# Designing an antibody Fv against an MPN domain-containing protein

The target is an MPN domain-containing protein from Gammaproteobacteria: MNLLRPRIALLEYEVFMVVFLDSQHKVIAIEEMFRGSISSASVYPREVAKAVLMHNAVAVIFAHNHPSGQTDPSLADKDITHALMNALSLFDVRVLDHFIFGAGPTVSMAERGML

The starting Fv is: VH: QVQLTESGPGLVAPSQSLSITCTVSGFSLTFAELHWVRQPPGKGLEWLVVIENGDKKEYNSALKSRLSISKDNSKSQVFLKMNSLQTDDTAMYYCARSTHFDYWGQGTTLTVSS VL: DIELTQSPATLSVTPGDSVSLSCRASQSVSMSMHWYQQKSHESPRLLIKYFGMRSSGIPSRFSGSGSGTDFTLSINSVETEDFGMYFCQQSRNYPLTFGGGTKLEIK

Folding the sequences together gives this model.
């Protein structure tokens, strides 16, 4: 995930990134999927699923930034993450992690037992 | 491998204060989200408080004036303190991990009685 | 505070029956609804998280569905080990709240 930090950590707006992975967990692609305030109203599982199928991904990693610098996951961040996990499970696509970038250390939701 | 274990005094007199400890293993307490939940005998579950990374805390507003929570990451322990105990504080007290409570301790019984 | 109302309070069934347990929220909780089983003298066990995802090790006869304010836990072909209490819980807003529970008992 160090590849993403230069791209998104200092942005003044929120972006939602998806890392698409193959069966060996090698990166197929990295896409900015959504921009602006990241919420259930602005993150569309249908669009993520379409991108997953287009890339033939078997796993994904999510990432987004908090322009405020605060990196602790909110209840909303957890809701969005699990909404996407639920949608992708229909295609047997695993969500491996969700990283949150800001001013401090990058947060892994998986390492914190939040998935 | 993930384990949570509560310990407490068992029996306490009304108006006294309580301290209950949750000891965890199998994950890093430093970044984890630990909750306290209680269950009066034969009744439902009531969420009390959470402590998160950076000592961020959220309390059930109905009980906030009587509750405090703290942790010691080096000992993998979370502490619940409750003042001004009344008989209706009699319950099983659980610690649990994450917002969707994926792991629970076995609970510790608190009886508040003369 | 978001109030969760579970119904029925008690559900008496024979093993092999299929059942549905209801949880209604006083306001939308989106997908942030979770379900727990609690057997006598045991801690709650997570069954379903975020309305429809089974927790690790939970049999496929358990499934969750619903939207916004109305959520259902379904048990297809109840087994004898399934009897006990079932609670719903929302994580949309603090304070986190639980439903009053549904007792699933043998007929």
């Amino acid at each position: 995930m160090n590849l993403l930090r230069p791209r998104i950590a200092l942005l003044e707006y929120e972006v939602f990134m998806v890392v698409f992975l193959d069966s060996q967990h090698k990166v197929i692609a990295i896409e900015e999927m959504f921009r602006g305030s990241i919420s259930s109203a602005s993150v569309y599982p249908r669009e993520v699923a379409k991108a997953v199928l287009m890339h033939n991904a078997v796993a994904v990693i999510f990432a987004h930034n908090h322009p405020s610098g605060q990196t602790d996951p909110s209840l909303a961040d957890k809701d969005i993450t699990h909404a996407l996990m639920n949608a992708l499970s229909l295609f047997d696509v695993r969500v491996l992690d969700h990283f949150i970038f800001g001013a401090g250390p990058t947060v892994s939701m998986a390492e914190r037992g939040m998935l | 491998q993930v384990q949570l274990t509560e310990s407490g005094p068992g029996l306490v007199a009304p108006s006294q204060s309580l301290s209950i400890t949750c000891t965890v293993s199998g994950f890093s307490l430093t970044f984890a989200e630990l909750h306290w939940v209680r269950q009066p005998p034969g009744k439902g579950l009531e969420w009390l408080v959470v402590i998160e990374n950076g000592d961020k805390k959220e309390y059930n507003s109905a009980l906030k004036s009587r509750l405090s929570i703290s942790k010691d990451n080096s000992k993998s322990q979370v502490f619940l303190k409750m003042n001004s105990l009344q008989t209706d504080d009699t319950a099983m007290y659980y610690c649990a991990r994450s917002t969707h409570f994926d792991y629970w301790g076995q609970g510790t019984t608190l009886t508040v009685s003369s | 505070d978001i109030e969760l109302t579970q119904s029925p309070a008690t559900l008496s069934v024979t093993p092999g029956d299929s059942v549905s347990l209801s949880c209604r929220a006083s306001q939308s909780v989106s997908m942030s609804m979770h379900w727990y089983q609690q057997k006598s003298h045991e801690s709650p066990r997570l069954l379903i998280k975020y309305f429809g995802m089974r927790s690790s090790g939970i049999p496929s006869r358990f499934s969750g569905s619903g939207s916004g304010t109305d959520f259902t836990l379904s048990i297809n072909s109840v087994e004898t080990e399934d009897f006990g209490m079932y609670f719903c819980q929302q994580s949309r807003n603090y304070p986190l709240t639980f439903g009053g529970g549904t007792k699933l008992e043998i007929k």

Numbering runs sequentially along each chain. Binder residues are marked VH or VL, and unmarked residues belong to the target.

The site has two neighboring parts. A helix presents L75, K78, D79, H82, A83, M85 and N86, mostly to VL, although VH E33 forms a salt bridge with K78. Beside it, the loop residue D72 and the C-terminal stretch from R112 to L115 mainly face VH.

All structures and changes in binding described here come from computation, and none has been measured. Each trial is compared with the baseline, the best design up to that point.

## Trial 1: VH H100S

VH H100S is predicted to be neutral, so the baseline stands. The CDR-H3 histidine rests against M114, whereas the small serine makes no lasting contact. VH S98 also loses its hydrogen bond to the G113 backbone, while VL S30 gains one to D79. The contact with M114 seems dispensable, or easily compensated.

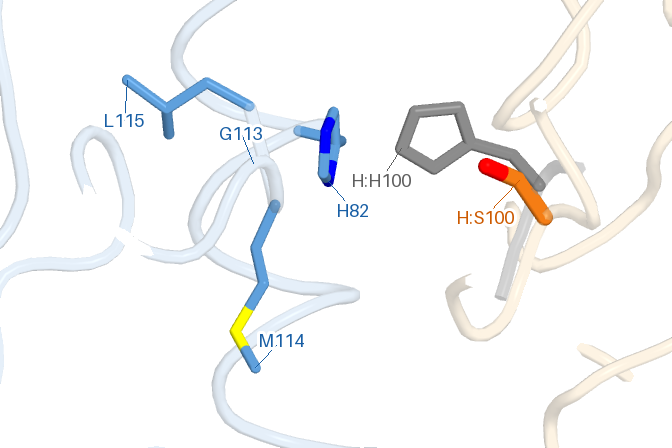
VH H100S near H82, G113, M114 and L115, with the old side chain in gray, the new one in orange and target residues in blue. In every panel, a dashed line is a polar contact in that particular model; the discussion ignores those that don't recur across predictions.

## Trial 2: VH N53D

VH N53D ranks level with the baseline and is not kept. In CDR-H2, asparagine hydrogen-bonds to D72 and lies against R112. Aspartate adds a salt bridge with R112 but brings its negative charge close to D72. Attraction and repulsion plausibly cancel.

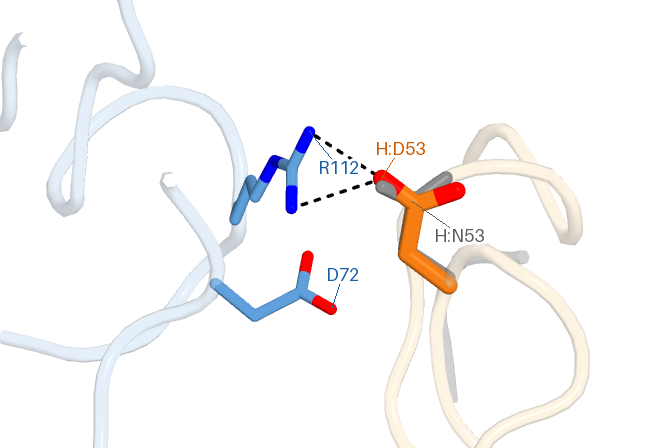
VH N53D with D72 and R112.

## Trial 3: VL S91Y

VL S91Y makes no appreciable difference to the prediction and is set aside. The CDR-L3 serine only grazes L75 and D79, while tyrosine reaches H82, packing and hydrogen-bonding there. VH T99 and VL Y50 gain contacts too, but VH N53 loses its bond to D72 and VL F51 leaves N86. New contacts need not add up to a net gain.

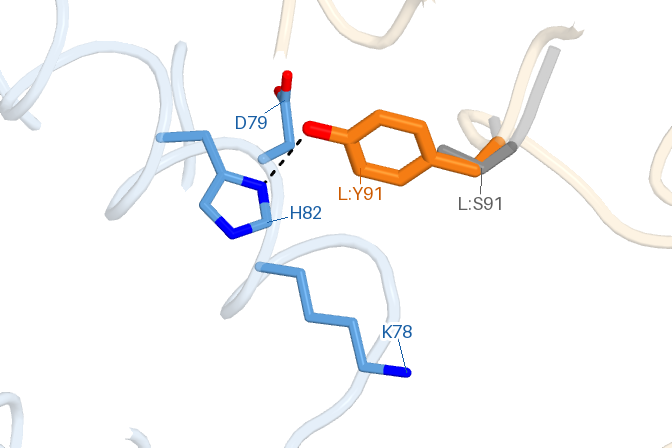
VL S91Y with K78, D79 and H82.

## Trial 4: VH F31Y

With VH F31Y, predicted binding is about the same, and phenylalanine stays. Both rings lie against R112 from CDR-H1. The variant adds a hydrogen bond from its backbone to R112, and VH E33 picks up M114, but neither brings a detectable advantage.

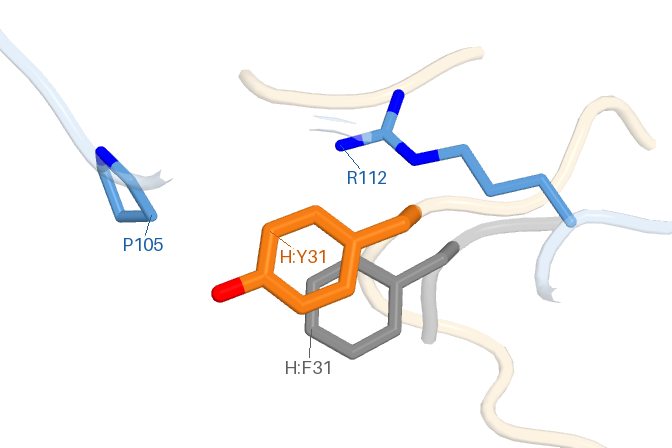
VH F31Y with P105 and R112.

## Trial 5: VH A32Q

VH A32Q comes out ahead in the prediction and becomes the baseline. The CDR-H1 alanine has no persistent contact, whereas the longer, polar glutamine hydrogen-bonds to the R112 backbone. VH N53 also gains a bond to R112, while VH S98 loses its bond to G113. A firmer hold on R112 probably explains the improvement.

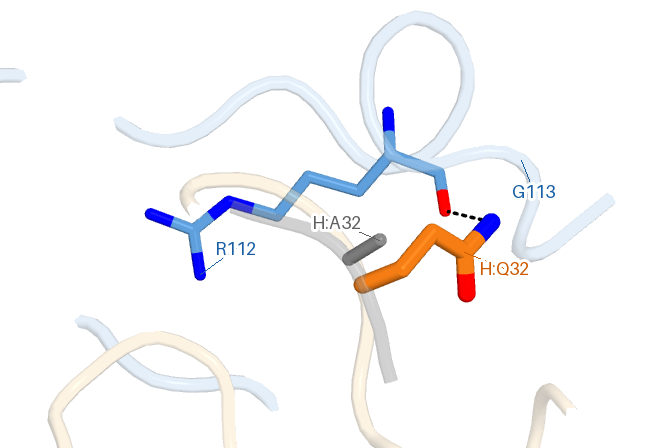
VH A32Q with R112 and G113.

## Trial 6: VH N53A

VH N53A is predicted to be neutral and leaves the baseline in place. Alanine gives up the asparagine's hydrogen bond to R112 and only brushes D72 and R112. That bond apparently contributes little, which points to the glutamine's own contact as the likelier source of the previous gain.

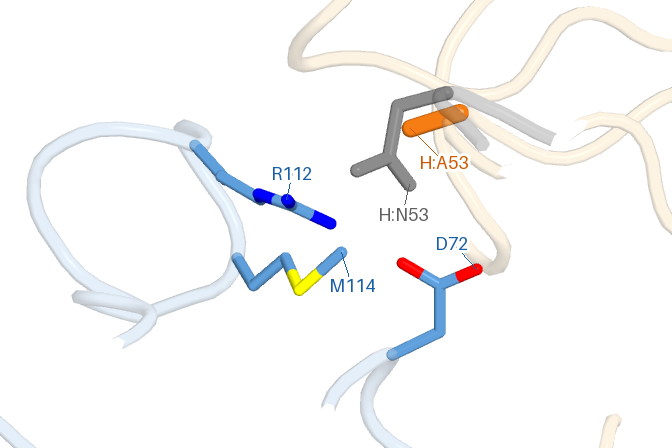
VH N53A with D72, R112 and M114.

## Trial 7: VL M31L and VL N93I

Together, VL M31L and VL N93I underperform in silico and are dropped. In this baseline, the CDR-L1 methionine lies across A83 and N86, and its backbone hydrogen-bonds to D79. The shorter, branched leucine keeps only A83. In CDR-L3, either residue at VL 93 scarcely meets L75. The visible losses are at VL 31, but the pairing prevents assigning the blame.

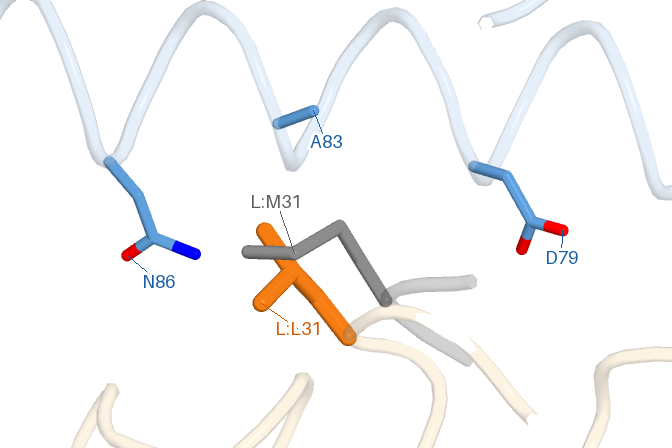
VL M31L with D79, A83 and N86.

## Trial 8: VL S91L

VL S91L ranks far worse and is discarded. Serine makes only a glancing contact with L75, and with leucine the complex cannot be modelled reliably. Size alone is no explanation, since tyrosine is tolerated in trial 3. Leucine's branched shape or lack of a hydroxyl may matter, but the contacts cannot tell us.

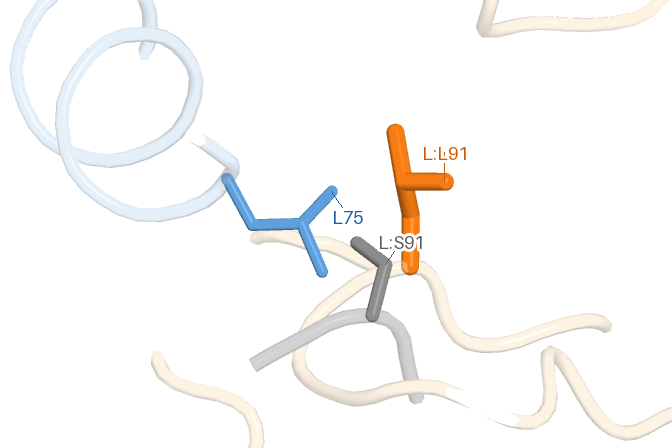
VL S91L with L75.

## Trial 9: VL Y50E

The VL Y50E variant is expected to be a much weaker binder and is not kept. This CDR-L2 tyrosine packs against K78 and H82, with a hydrogen bond from its backbone to N86. Glutamate yields no dependable binding arrangement. It might seem a natural partner for lysine, but it removes a broad aromatic surface and could place an acid near D79.

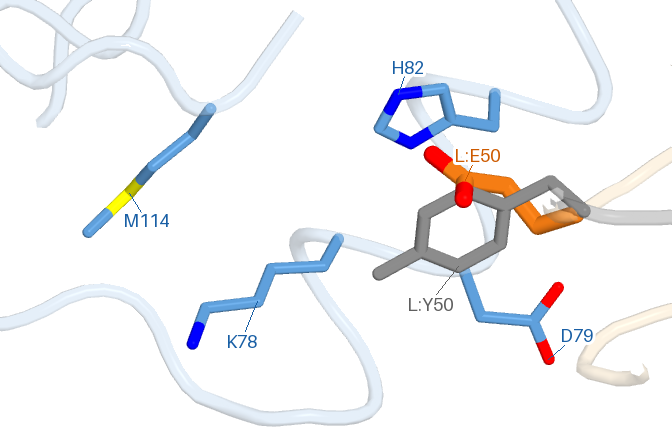
VL Y50E, laid onto the earlier design's pose, with K78, D79, H82 and M114.

## Trial 10: VL F51V

VL F51V outperforms the baseline by a wide margin in silico and is carried forward. The CDR-L2 phenylalanine is by now only skimming N86, and valine has no stable contact. VL Y50 loses its backbone bond to N86, and VL M53 loses its packing against H82 and N86. These losses do not explain the gain. Perhaps the smaller side chain suits the loop's own structure better.

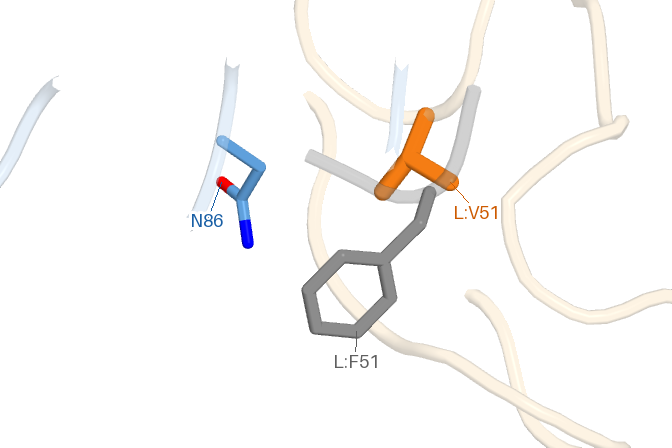
VL F51V with N86.

## Trial 11: VL V29E

VL V29E is predicted to be deleterious, so valine remains. The CDR-L1 valine makes slight contact with D79, and glutamate makes none that lasts. Next door, VL S30 loses its hydrogen bond to D79, while VL M53 shifts from M85 to H82. This position commonly anchors the loop in the antibody core, so a charge here may unsettle the residues facing D79.

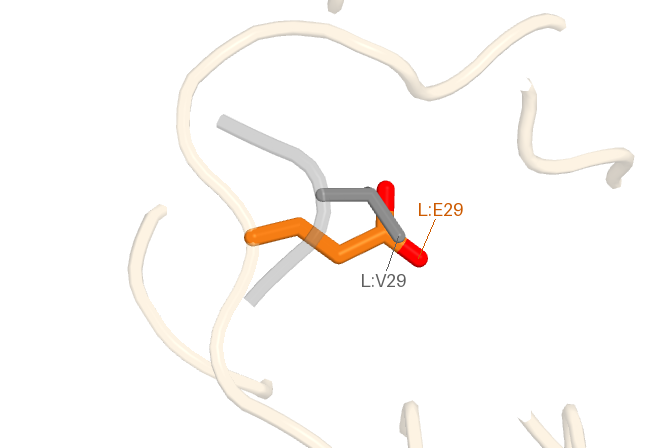
VL V29E, with no target residue close enough to be drawn.

## Trial 12: VL S30I

VL S30I falls far behind in the prediction and is dropped. The serine hydroxyl in CDR-L1 hydrogen-bonds to D79, which an isoleucine side chain cannot do. VL M31 also loses its contacts with D79, A83 and N86. Added packing by VH T99 and VL M53 does not compensate. The serine probably helps seat the whole loop on the helix.

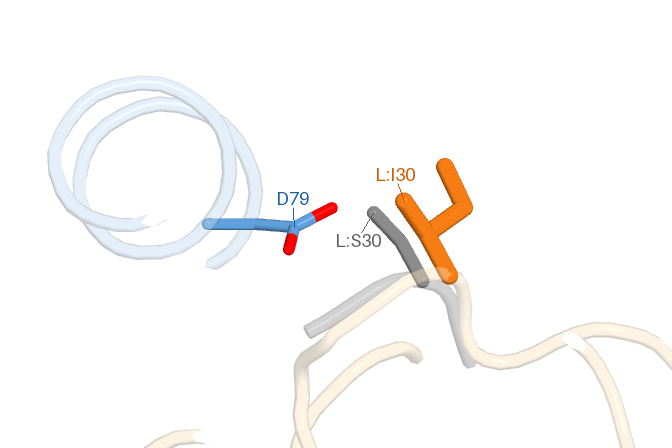
VL S30I with D79.

## Trial 13: VL M53F and VL Y94V

The combination of VL M53F and VL Y94V ranks worse and is not adopted. In CDR-L2, phenylalanine extends the methionine's contact with M85 to H82 and N86. In CDR-L3, valine hardly reaches L75, which tyrosine packs against. VH T99 gains contact with L75, and VH N53 loses its bond to R112. Losing the tyrosine ring is a plausible cost, though neither substitution is tested alone.

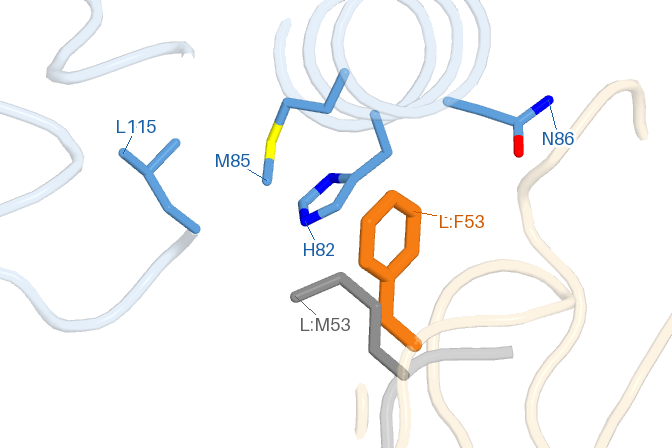
VL M53F with H82, M85, N86 and L115.

## Trial 14: VH G54L

VH G54L neither gains nor loses in the prediction, and the baseline holds. The CDR-H2 glycine hydrogen-bonds to D72 through its backbone, and leucine replaces that bond with packing against the same residue. There is evidently room for a side chain, but this looks like an even trade.

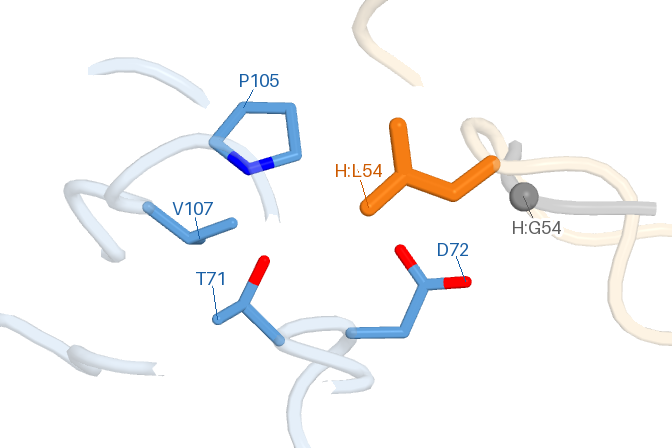
VH G54L with T71, D72, P105 and V107.

## Trial 15: VH F31K and VL M53G

VH F31K with VL M53G ranks about the same as the baseline and is not kept. Lysine exchanges the ring's contact with R112 for packing and a salt bridge with E111. Glycine gives up the methionine's contact with M85, and VH N53 and VH G54 lose their bonds to D72. The salt bridge may offset these losses, or none of these contacts may matter much.

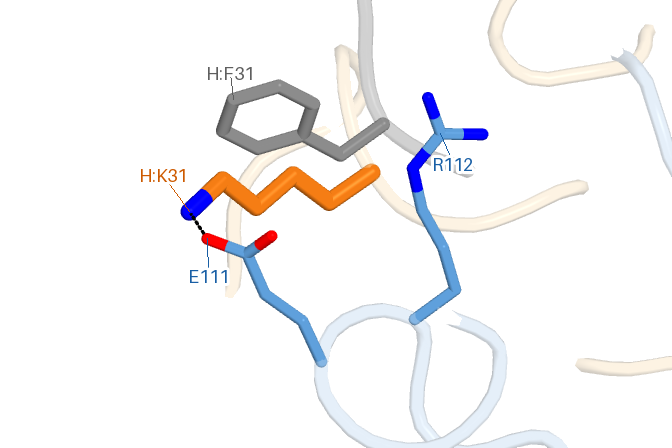
VH F31K with E111 and R112.

## Trial 16: VH F31L

VH F31L is predicted to be neutral, and phenylalanine is retained. Leucine rests against R112 as the ring does. Along with the tyrosine and lysine variants, this suggests a permissive position with no need for an aromatic side chain.

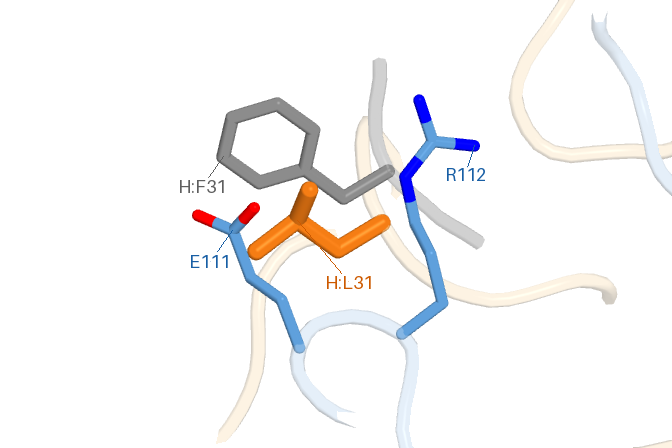
VH F31L with E111 and R112.

## Trial 17: VH E33I

VH E33I is expected to give a far weaker binder and is discarded. The CDR-H1 glutamate forms a salt bridge with K78, and with isoleucine no reliable complex emerges. A hydrophobic side chain cannot balance the lysine's charge, so this pair probably helps fix the Fv in position.

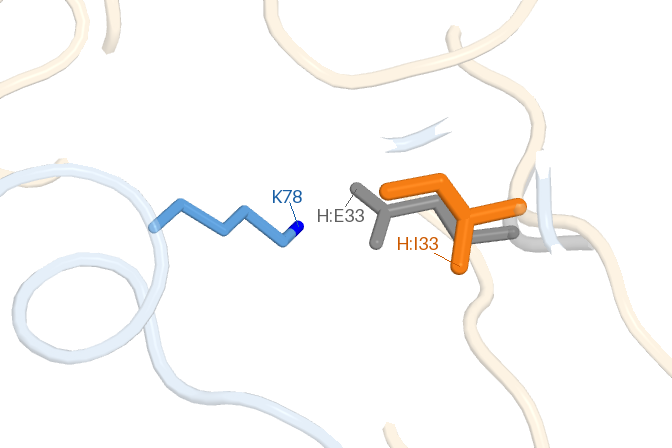
VH E33I with K78.

## Trial 18: VH N53A and VH G54F

VH N53A with VH G54F is predicted to be beneficial, and both are kept. Alanine gives up the asparagine's hydrogen bonds to D72 and R112. Phenylalanine preserves the glycine's backbone bond to D72, adds one to Q70, and settles against T71, D72, P105, V107 and R112.

VH N53A alone is neutral on an earlier baseline, so the ring is the likelier contributor, covering a patch that leucine does not engage as broadly. VH G54F is never tested alone, however, and the alanine may help make room for it.

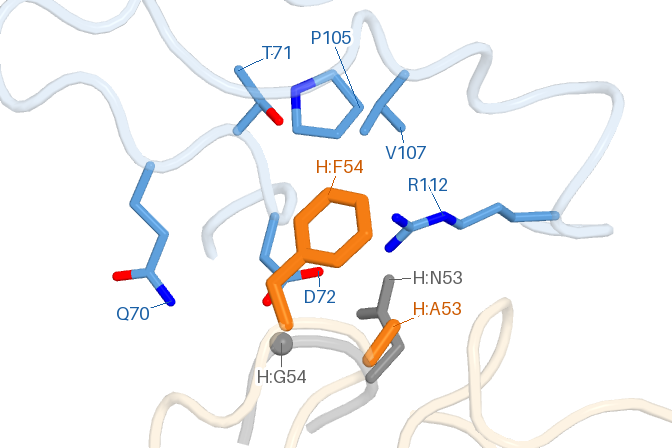
VH G54F and VH N53A with Q70, T71, D72, P105, V107 and R112.

## The final design

The best design carries VH A32Q, VH N53A, VH G54F and VL F51V. It ranks far better than the start, and its interface is predicted with confidence.

Its sequence is: VH: QVQLTESGPGLVAPSQSLSITCTVSGFSLTFQELHWVRQPPGKGLEWLVVIEAFDKKEYNSALKSRLSISKDNSKSQVFLKMNSLQTDDTAMYYCARSTHFDYWGQGTTLTVSS VL: DIELTQSPATLSVTPGDSVSLSCRASQSVSMSMHWYQQKSHESPRLLIKYVGMRSSGIPSRFSGSGSGTDFTLSINSVETEDFGMYFCQQSRNYPLTFGGGTKLEIK

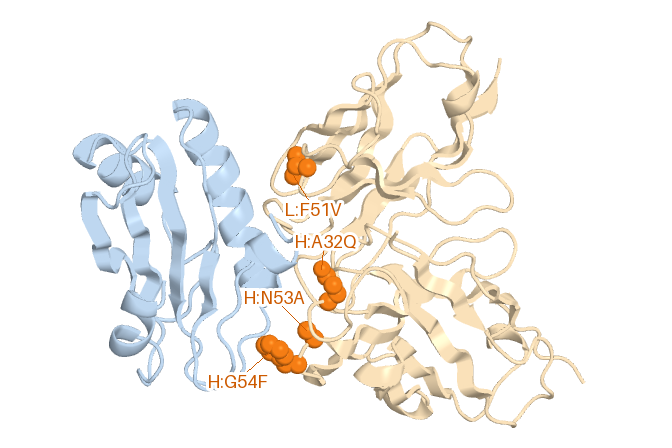
The final complex, with the target in pale blue, the binder in pale orange and side chains that differ from the start as orange spheres.

## What this target wants from a binder

Along the helix, the predictions favor an acid at VH 33 to pair with K78, an aromatic ring at VL 50 against K78 and H82, and a small hydrogen-bond donor at VL 30 for D79. They also support keeping VL M31 on A83 and N86 and VL Y94 on L75, although that evidence comes from paired substitutions.

On the neighboring patch, they favor glutamine at VH 32 to reach the R112 backbone, and phenylalanine at VH 54, alongside alanine at VH 53, to cover the surface between D72, P105, V107 and R112. Valine is strongly preferred to phenylalanine at VL 51, for reasons the contacts leave open. VH 31, VH 53 and VH 100 appear tolerant of the substitutions tried.

The predictions argue against hydrophobic replacements for the partners of K78 and D79 at VH 33 and VL 30, against glutamate at VL 29 or VL 50, and against leucine at VL 91.